The starting design is an antibody Fv modelled against 8-oxo-dGTP diphosphatase from Desulfovibrionaceae.

Target: MTRRIPIPVVAGIIWKEGQFLCAERPQGKDYAGWWEFPGGKVEKNESLGNALVRELQEELGITPTRFDFWIEKIVDYPEYTVKLHFFDIWEFTGEVTSLENQRFDWFNLTALVNVKFLPVNYKILEMLQTRELRSNT

Starting design: VH: QVQLVESGGGVVQPGRSLRLSCAASGFTVSDTGMHWVRQAPGKGLEWVAVIRAGEDKTYSVDSVKGRFTISRDNSKNTLFLQMNSLRAEDTAVYYCAKISVGPFSPKPTAVWGQGTTVTVSS VL: QSVLTQPPSVSAAPGQKVTISCSGSSSNSWLWVISWYQQLPGTAPKLLIYDDSKRASGIPDRFSGSKSGTSTTLGITGLQTGDEADYYCGTFDEDAFAYVFGGGTKLTVL

Co-folded model of the target and the binder:
Amino acid sequence: MTRRIPIPVVAGIIWKEGQFLCAERPQGKDYAGWWEFPGGKVEKNESLGNALVRELQEELGITPTRFDFWIEKIVDYPEYTVKLHFFDIWEFTGEVTSLENQRFDWFNLTALVNVKFLPVNYKILEMLQTRELRSNT
Amino acid sequence: QVQLVESGGGVVQPGRSLRLSCAASGFTVSDTGMHWVRQAPGKGLEWVAVIRAGEDKTYSVDSVKGRFTISRDNSKNTLFLQMNSLRAEDTAVYYCAKISVGPFSPKPTAVWGQGTTVTVSS
Amino acid sequence: QSVLTQPPSVSAAPGQKVTISCSGSSSNSWLWVISWYQQLPGTAPKLLIYDDSKRASGIPDRFSGSKSGTSTTLGITGLQTGDEADYYCGTFDEDAFAYVFGGGTKLTVL
């Protein structure tokens, strides 16, 4: 019996002046009006870094130039497993542009009240908040 | 057309066993997470068990652990619920359901069978 | 253990609007993605709303879903006598690897 291969996904935590960039899913898509970290599926024969650059170019019109892997998270569902790969993006070129009819905004970890994030991202937000608290002590 | 048809319900005495079947058509059972859900007379829906796609990993509600086993026969595209040591509180309509969850799930996310009735009485 | 809480009953006159709430019992309940199911008397449940707010195929737009804070809400406008049913919210609990239903809400159309 062949075991299912996890679906690889990349996502970027794009930092600027202590805030991070998220995208609101546009009308006509699943979860319209929900916020997410920009990213997407890794294509066949594509490295994680290349997938990250490609997805951010496609969605935002930016090119990450300095980024580091942060953490992976495996999430099991009844039908499949997702392997999420989060990167800290410290520097990029280009202007953030709505290329998929999405709204963008910069968020502060201390001011996320009443912001509706994709469910998979809430666990990551908790881990990010913990990470930043430890960095400040 | 996605369709689920339950069978195998009946009236049994406490302590006995019963095996429910759910014949699926329009999709491959082994490619989806498959669930059993029950509803006692006059009560709400209670999730019972799930079997993961592509493997035999299963999960169930605590009240049936060790007594009920969810399984499938991929060659017959059929889901099963083996119910042992039946109790009066297991009396319910039992539904099989295809409930898809997660960010890459196909839509719509749920399809239900018509249900089969299990009555446990002395 | 995860619990979804719904009012046991709601009622309204034909043509009016009704809302049904669904809230989780745990500190991270706002992370859950809610589906809504309609169960007409004597029938199997039917999917109405998935992903909190998306209507299933064939469901009229007088059914709506929304989420605010820790609560998810089913809205029904233009109420019809045929809407008289039990309504359940449901979600997948990733930590317990279990599907969870709310206790159900009986809608009466007066």

Numbering is sequential along each chain; binder residues carry VH or VL, and unprefixed residues are the target's. CDR-H3 lies across Y77 to Y80, with VH F104 reaching I7, V9 and V82. CDR-H2 and CDR-L3 meet D76 to P78, while CDR-L1 rests on Y31 and Y122. Every structure and binding effect here is computed, not measured.

## Design 1

VH G102R replaces a glycine whose backbone hydrogen-bonds to Y80, VH F104L removes the ring against I7, V9 and V82, and VL E94A removes a hydrogen bond to Y77. The predicted effect is a large decrease in binding, so the start remains the reference. No reliable pose emerges; crowding and lost packing are both plausible.

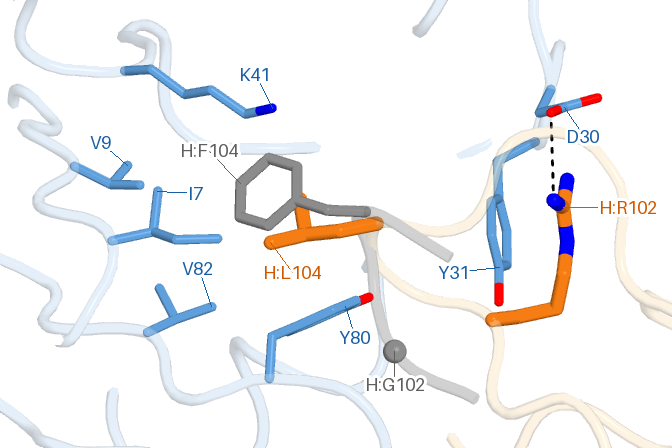
VH F104L and VH G102R near I7, V9 and Y80, with old side chains gray, new ones orange and target residues blue. The close-ups each come from a single predicted structure, whose polar contacts are dashed; only those that persist from model to model count as bonds in the text.

## Design 2

VL L31V shortens a side chain resting on Y122, and VL E94R reverses the charge of a partner of Y77. In simulations, the variant is predicted to bind less favorably than the reference. Its placement is uncertain, leaving the cause open.

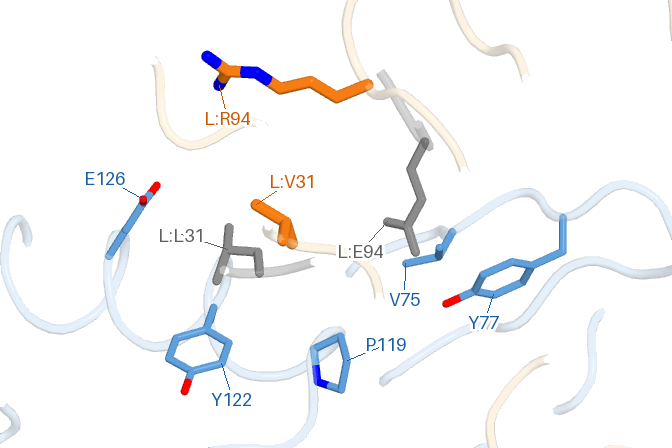
VL E94R and VL L31V near Y77 and Y122, overlaid on the reference pose.

## Design 3

VL N28V changes a residue with no lasting target contact, while VL D51N neutralizes an acid near D30. Predicted recognition is poorer than in the reference. Easing charge repulsion sounds helpful, and there is no dependable pose to explain the loss.

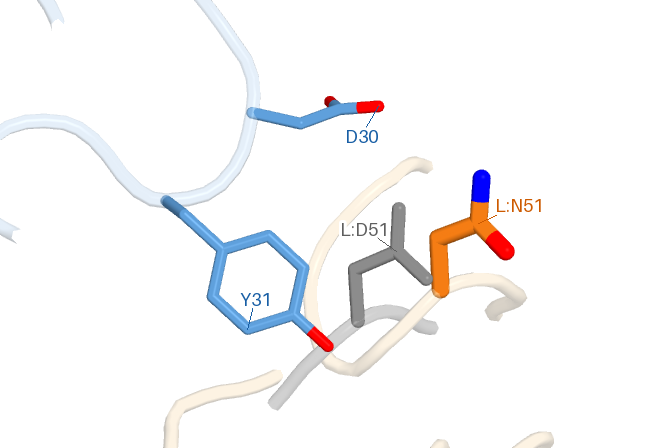
VL D51N beside D30 and Y31.

## Design 4

VH G102M adds a side chain where the backbone bonds to Y80, and VL F92M replaces a ring lying on P78. Computed binding drops sharply, and the pose is unresolved. Both substitutions of this glycine accompany large losses, suggesting that the loop has little room here, though neither is tested alone.

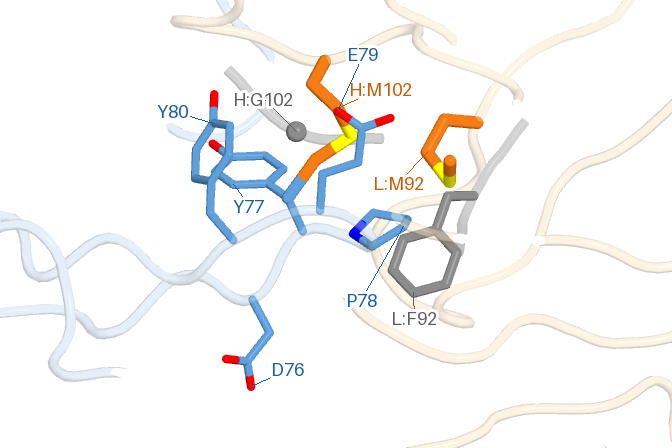
VH G102M and VL F92M around P78 and Y80.

## Design 5

VH S100F removes a hydroxyl bonded to E79, VL N28I alters a noncontacting residue, and VL F92L replaces the ring on P78. The variant is expected to bind far less favorably than the reference and has no trustworthy pose. Bulk beside E79 or poorer cover of P78 could be responsible.

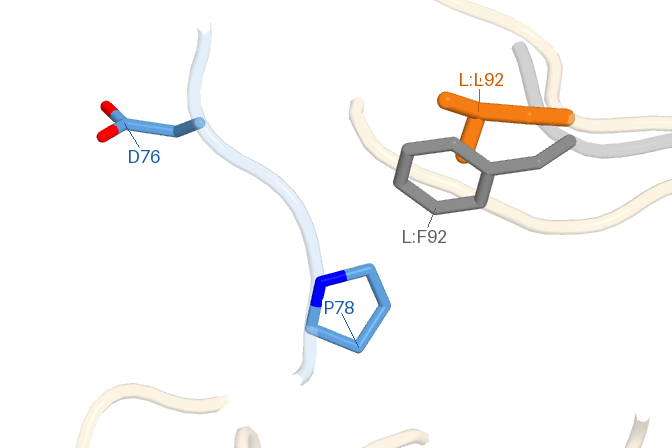
VL F92L near D76 and P78, overlaid on the reference pose.

## Design 6

VH P103L replaces a proline against Y77 and Y80, and VH T109R lengthens a residue without a stable contact. Predicted recognition improves, and this becomes the reference.

VH L103 lies against R25 and Y31, its backbone bonding to Y80. VH R109 forms a salt bridge with D30, and VH S105 gains a hydrogen bond to E79. Either the new packing or the charge pairing may account for the gain.

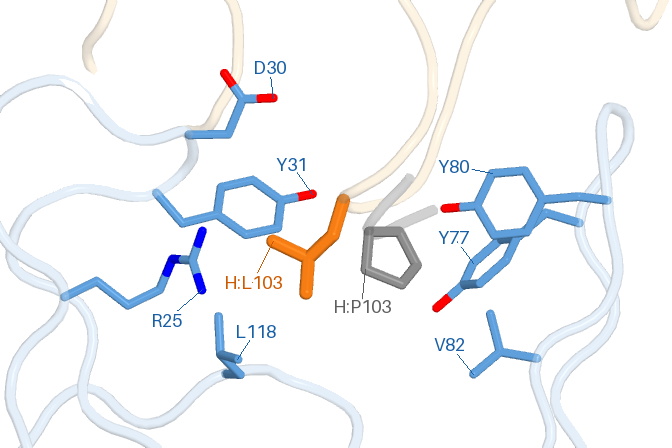
VH P103L among R25, Y31, Y77 and Y80.

## Design 7

VH T32M changes a residue grazing E79, VL V33L enlarges one nestled against Y31, W34 and P119, and VL D52M replaces an acid on W34. The predicted change in binding is a decrease. The methionines keep the old contacts, but VL L33 loses its own, suggesting that compact valine fits this hydrophobic patch better.

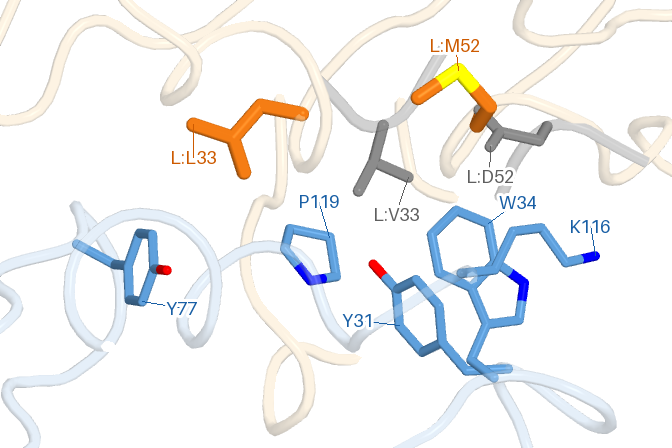
VL V33L and VL D52M near Y31, W34 and P119.

## Design 8

VH F104Y adds a hydroxyl to the ring contacting I7, V9, K41, Y80 and V82, while VH S105N replaces a partner of E79. Modelled binding is less favorable than that of the reference. The tyrosine keeps only K41 and Y80, probably because a polar tip suits the aliphatic patch poorly. The VH N105 backbone bonds to D30, which loses its salt bridge with VH K107.

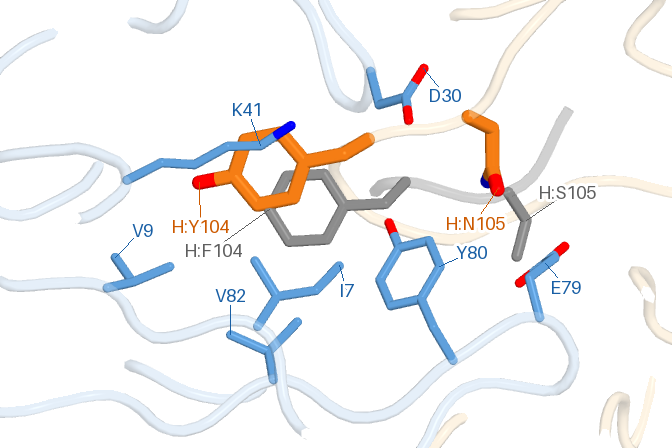
VH F104Y and VH S105N near I7, V9, D30 and Y80.

## Design 9

VL K54T shortens a lysine that only brushes Q27. Predicted recognition is better, and the mutation is carried forward. The threonine makes no persistent contact. Elsewhere, E79 trades VH S100 for VH G33 and VH S105, and VH F104 slips off I7 and V82. These shifts do not clearly explain the gain.

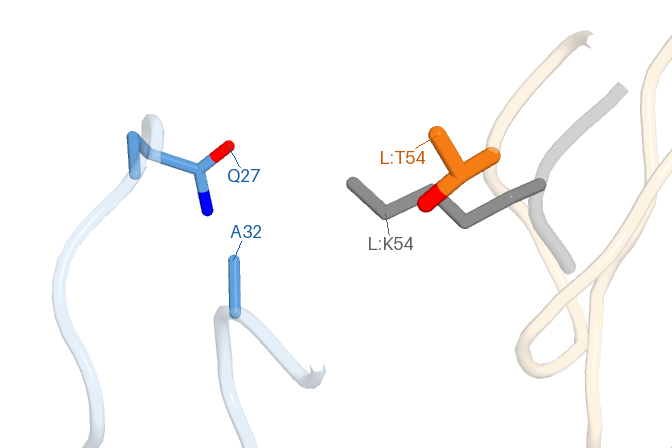
VL K54T near Q27 and A32.

## Design 10

VH K107G removes a salt bridge to D30, and VL D52G removes both a salt bridge to K116 and packing on W34. Computed binding decreases. The glycines make little or no contact, and new CDR-H3 backbone bonds to Y31 and E79 apparently fail to compensate.

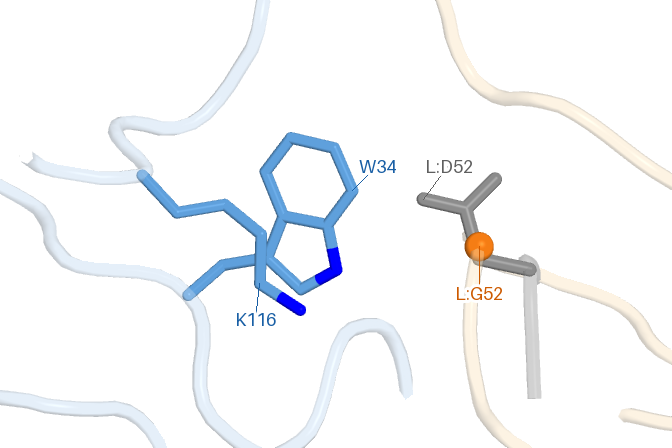
VL D52G beside W34 and K116.

## Design 11

VH D31A removes an acid skimming E79, and VH E55Q neutralizes one lying against R4. The variant is predicted to bind less favorably than the reference. Both new residues touch the target only lightly, and VH R52 loses bonds to the Y77 and Y80 backbones. The arginine-rich start of the target may prefer acidic neighbors.

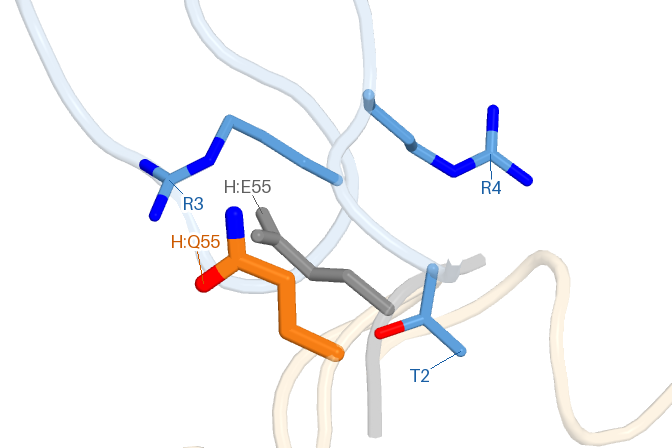
VH E55Q beside T2, R3 and R4.

## Design 12

VH E55D shortens the acid on R4, VH L103P restores proline where leucine meets R25 and Y31, and VL W30G strips a ring from Y122. Predicted recognition improves, and all three enter the reference.

VH D55 stays on R4, VH P103 contacts Y31, Y77 and Y80, and VL G30 scarcely reaches Y122. VH F104 regains I7 and VL D51 bonds to the Y31 backbone, although VH R52 loses hydrogen bonds. Proline may brace the loop among the tyrosines, but leucine also appeared in an improvement, so neither earns separate credit.

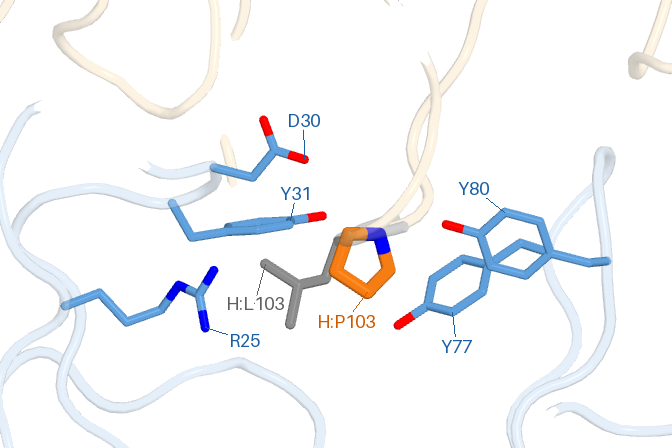
VH L103P among R25, Y31, Y77 and Y80.

## Design 13

VH V101G and VL F97P replace side chains covering Y77 and P78, while VL L31S shrinks one against W34, K116 and Y122. The predicted result is a large decrease in binding. No pose is reliable, but giving up so much nonpolar surface is a likely cause.

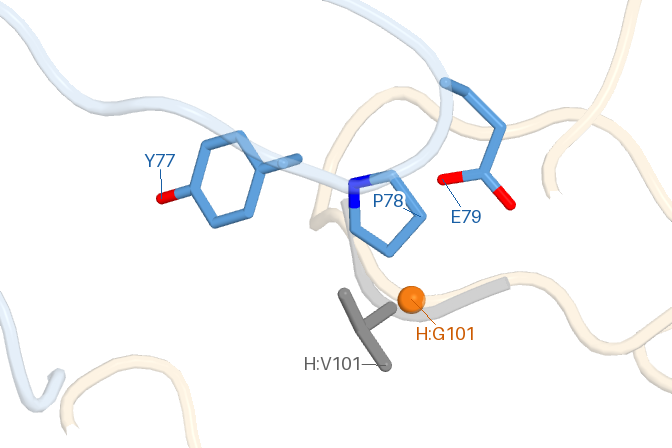
VH V101G beside Y77, P78 and E79.

## Design 14

VH R52Y replaces an arginine paired with D76 yet close to the like-charged R4, and VH V101A trims the valine on Y77 and P78. In simulations, the variant's computed binding is less favorable than the reference's. The tyrosine lies along R4 and D76 to P78, the alanine bonds to Y31 and E79 through its backbone, and VH K57 takes over the salt bridge. VL F97 loses its hold on D76 to P78, which may outweigh these gains.

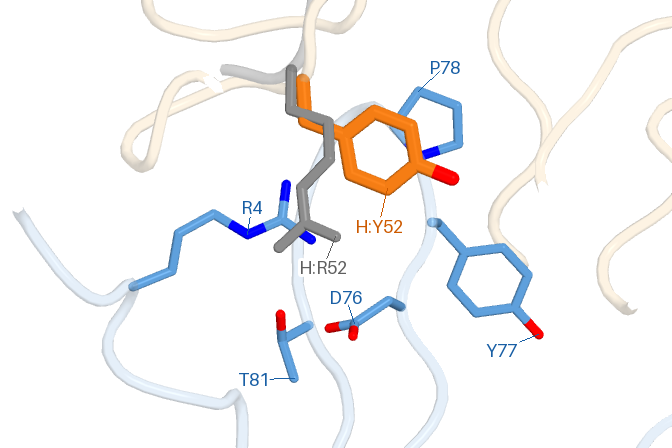
VH R52Y near R4, D76, Y77 and P78.

## Design 15

VH S105K changes a residue grazing D30 and Y80, VL L31Y enlarges one on W34, K116 and Y122, and VL D51L removes a bond to the Y31 backbone. Predicted recognition is poorer. The lysine remains peripheral, the tyrosine keeps only Y122, and the leucine touches D30 and Y31 without that bond. Y31 also loses VH P103 and VL V33, suggesting a looser fit around this ring.

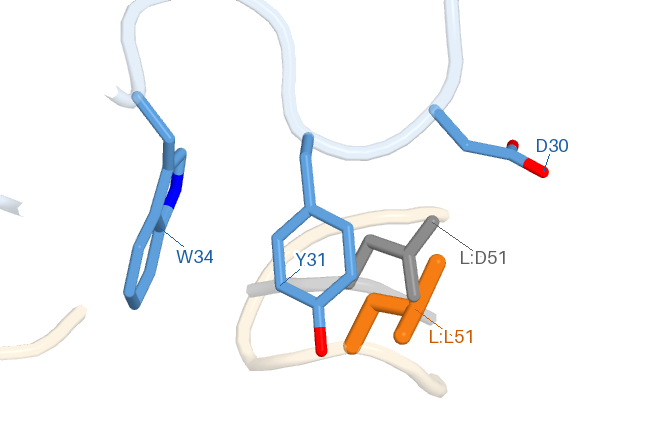
VL D51L near D30, Y31 and W34.

## Design 16

VH T32K puts a positive charge at a position brushing P78 and E79, and VH K107G removes a salt bridge to D30. Computed binding increases, making this the reference.

VH K32 hardly contacts E79 and VH G107 leaves the interface, while VH S105 bonds to Y80 and VH R109 settles on Y31. Longer-range attraction to E79 or a reseated loop may help. Since VH K107G also occurs in design 10, that loss may owe more to VL D52G.

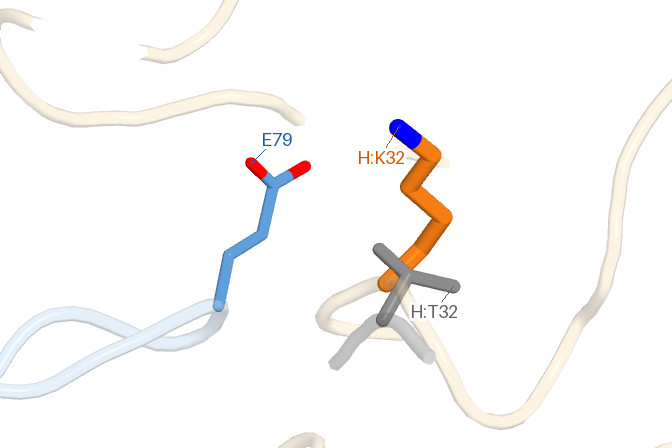
VH T32K beside E79.

## Design 17

VH V101L enlarges the valine on Y77 and P78, and VL S29W adds a ring at the edge of Y122. The variant is expected to bind less favorably than the reference. The leucine keeps P78 and gains backbone bonds to Y31 and E79 but leaves Y77, while the tryptophan finds no stable partner. The salt bridge from VH D55 to R4 also disappears, so extra bulk may displace the binder.

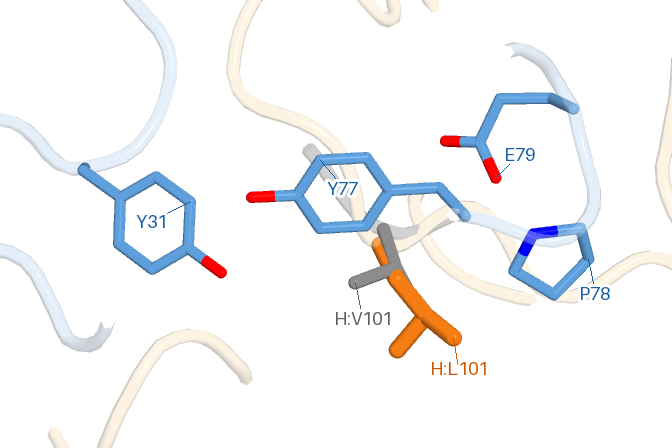
VH V101L among Y31, Y77, P78 and E79.

## What the target wants

Design 16 is the best overall, predicted to bind far better than the start, with a confidently modelled interface. It carries VH T32K, VH E55D, VH K107G, VH T109R, VL W30G and VL K54T.

Final design: VH: QVQLVESGGGVVQPGRSLRLSCAASGFTVSDKGMHWVRQAPGKGLEWVAVIRAGDDKTYSVDSVKGRFTISRDNSKNTLFLQMNSLRAEDTAVYYCAKISVGPFSPGPRAVWGQGTTVTVSS VL: QSVLTQPPSVSAAPGQKVTISCSGSSSNSGLWVISWYQQLPGTAPKLLIYDDSTRASGIPDRFSGSKSGTSTTLGITGLQTGDEADYYCGTFDEDAFAYVFGGGTKLTVL

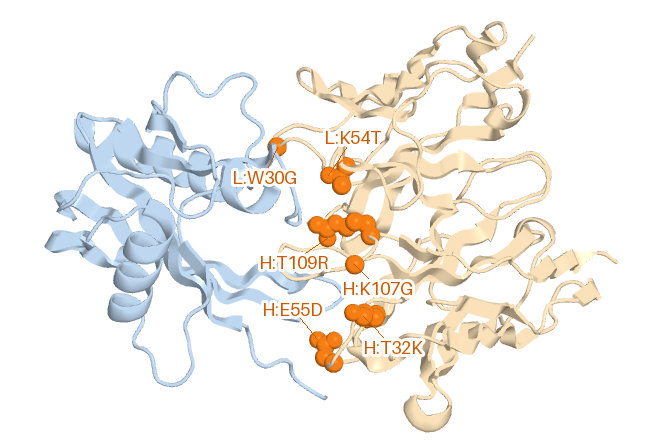
The final complex, with the target pale blue, the binder pale orange and side chains differing from the start as orange spheres.

The predictions favor a closely fitted nonpolar center: VH V101 and VL F97 on Y77 and P78, VL F92 on P78, glycine at VH 102, proline or leucine at VH 103, and VH F104 against I7, V9 and V82. Beside it, the modestly sized VL L31 and VL V33 cover W34.

Around this center they favor matched polar groups: VH R52 with D76, VH D55 with R4, VL D52 with K116, VL D51 with the Y31 backbone, VH S100 and VH S105 with E79, and VH R109 beside D30 and Y31.

Most mutations come in groups, so individual preferences remain inferences. Within that limit, the predictions argue against bulk at VH 100 or VH 102, resizing VH V101, VL L31 or VL V33, replacing VH F104, and neutralizing the acids that face R4, Y31 and K116.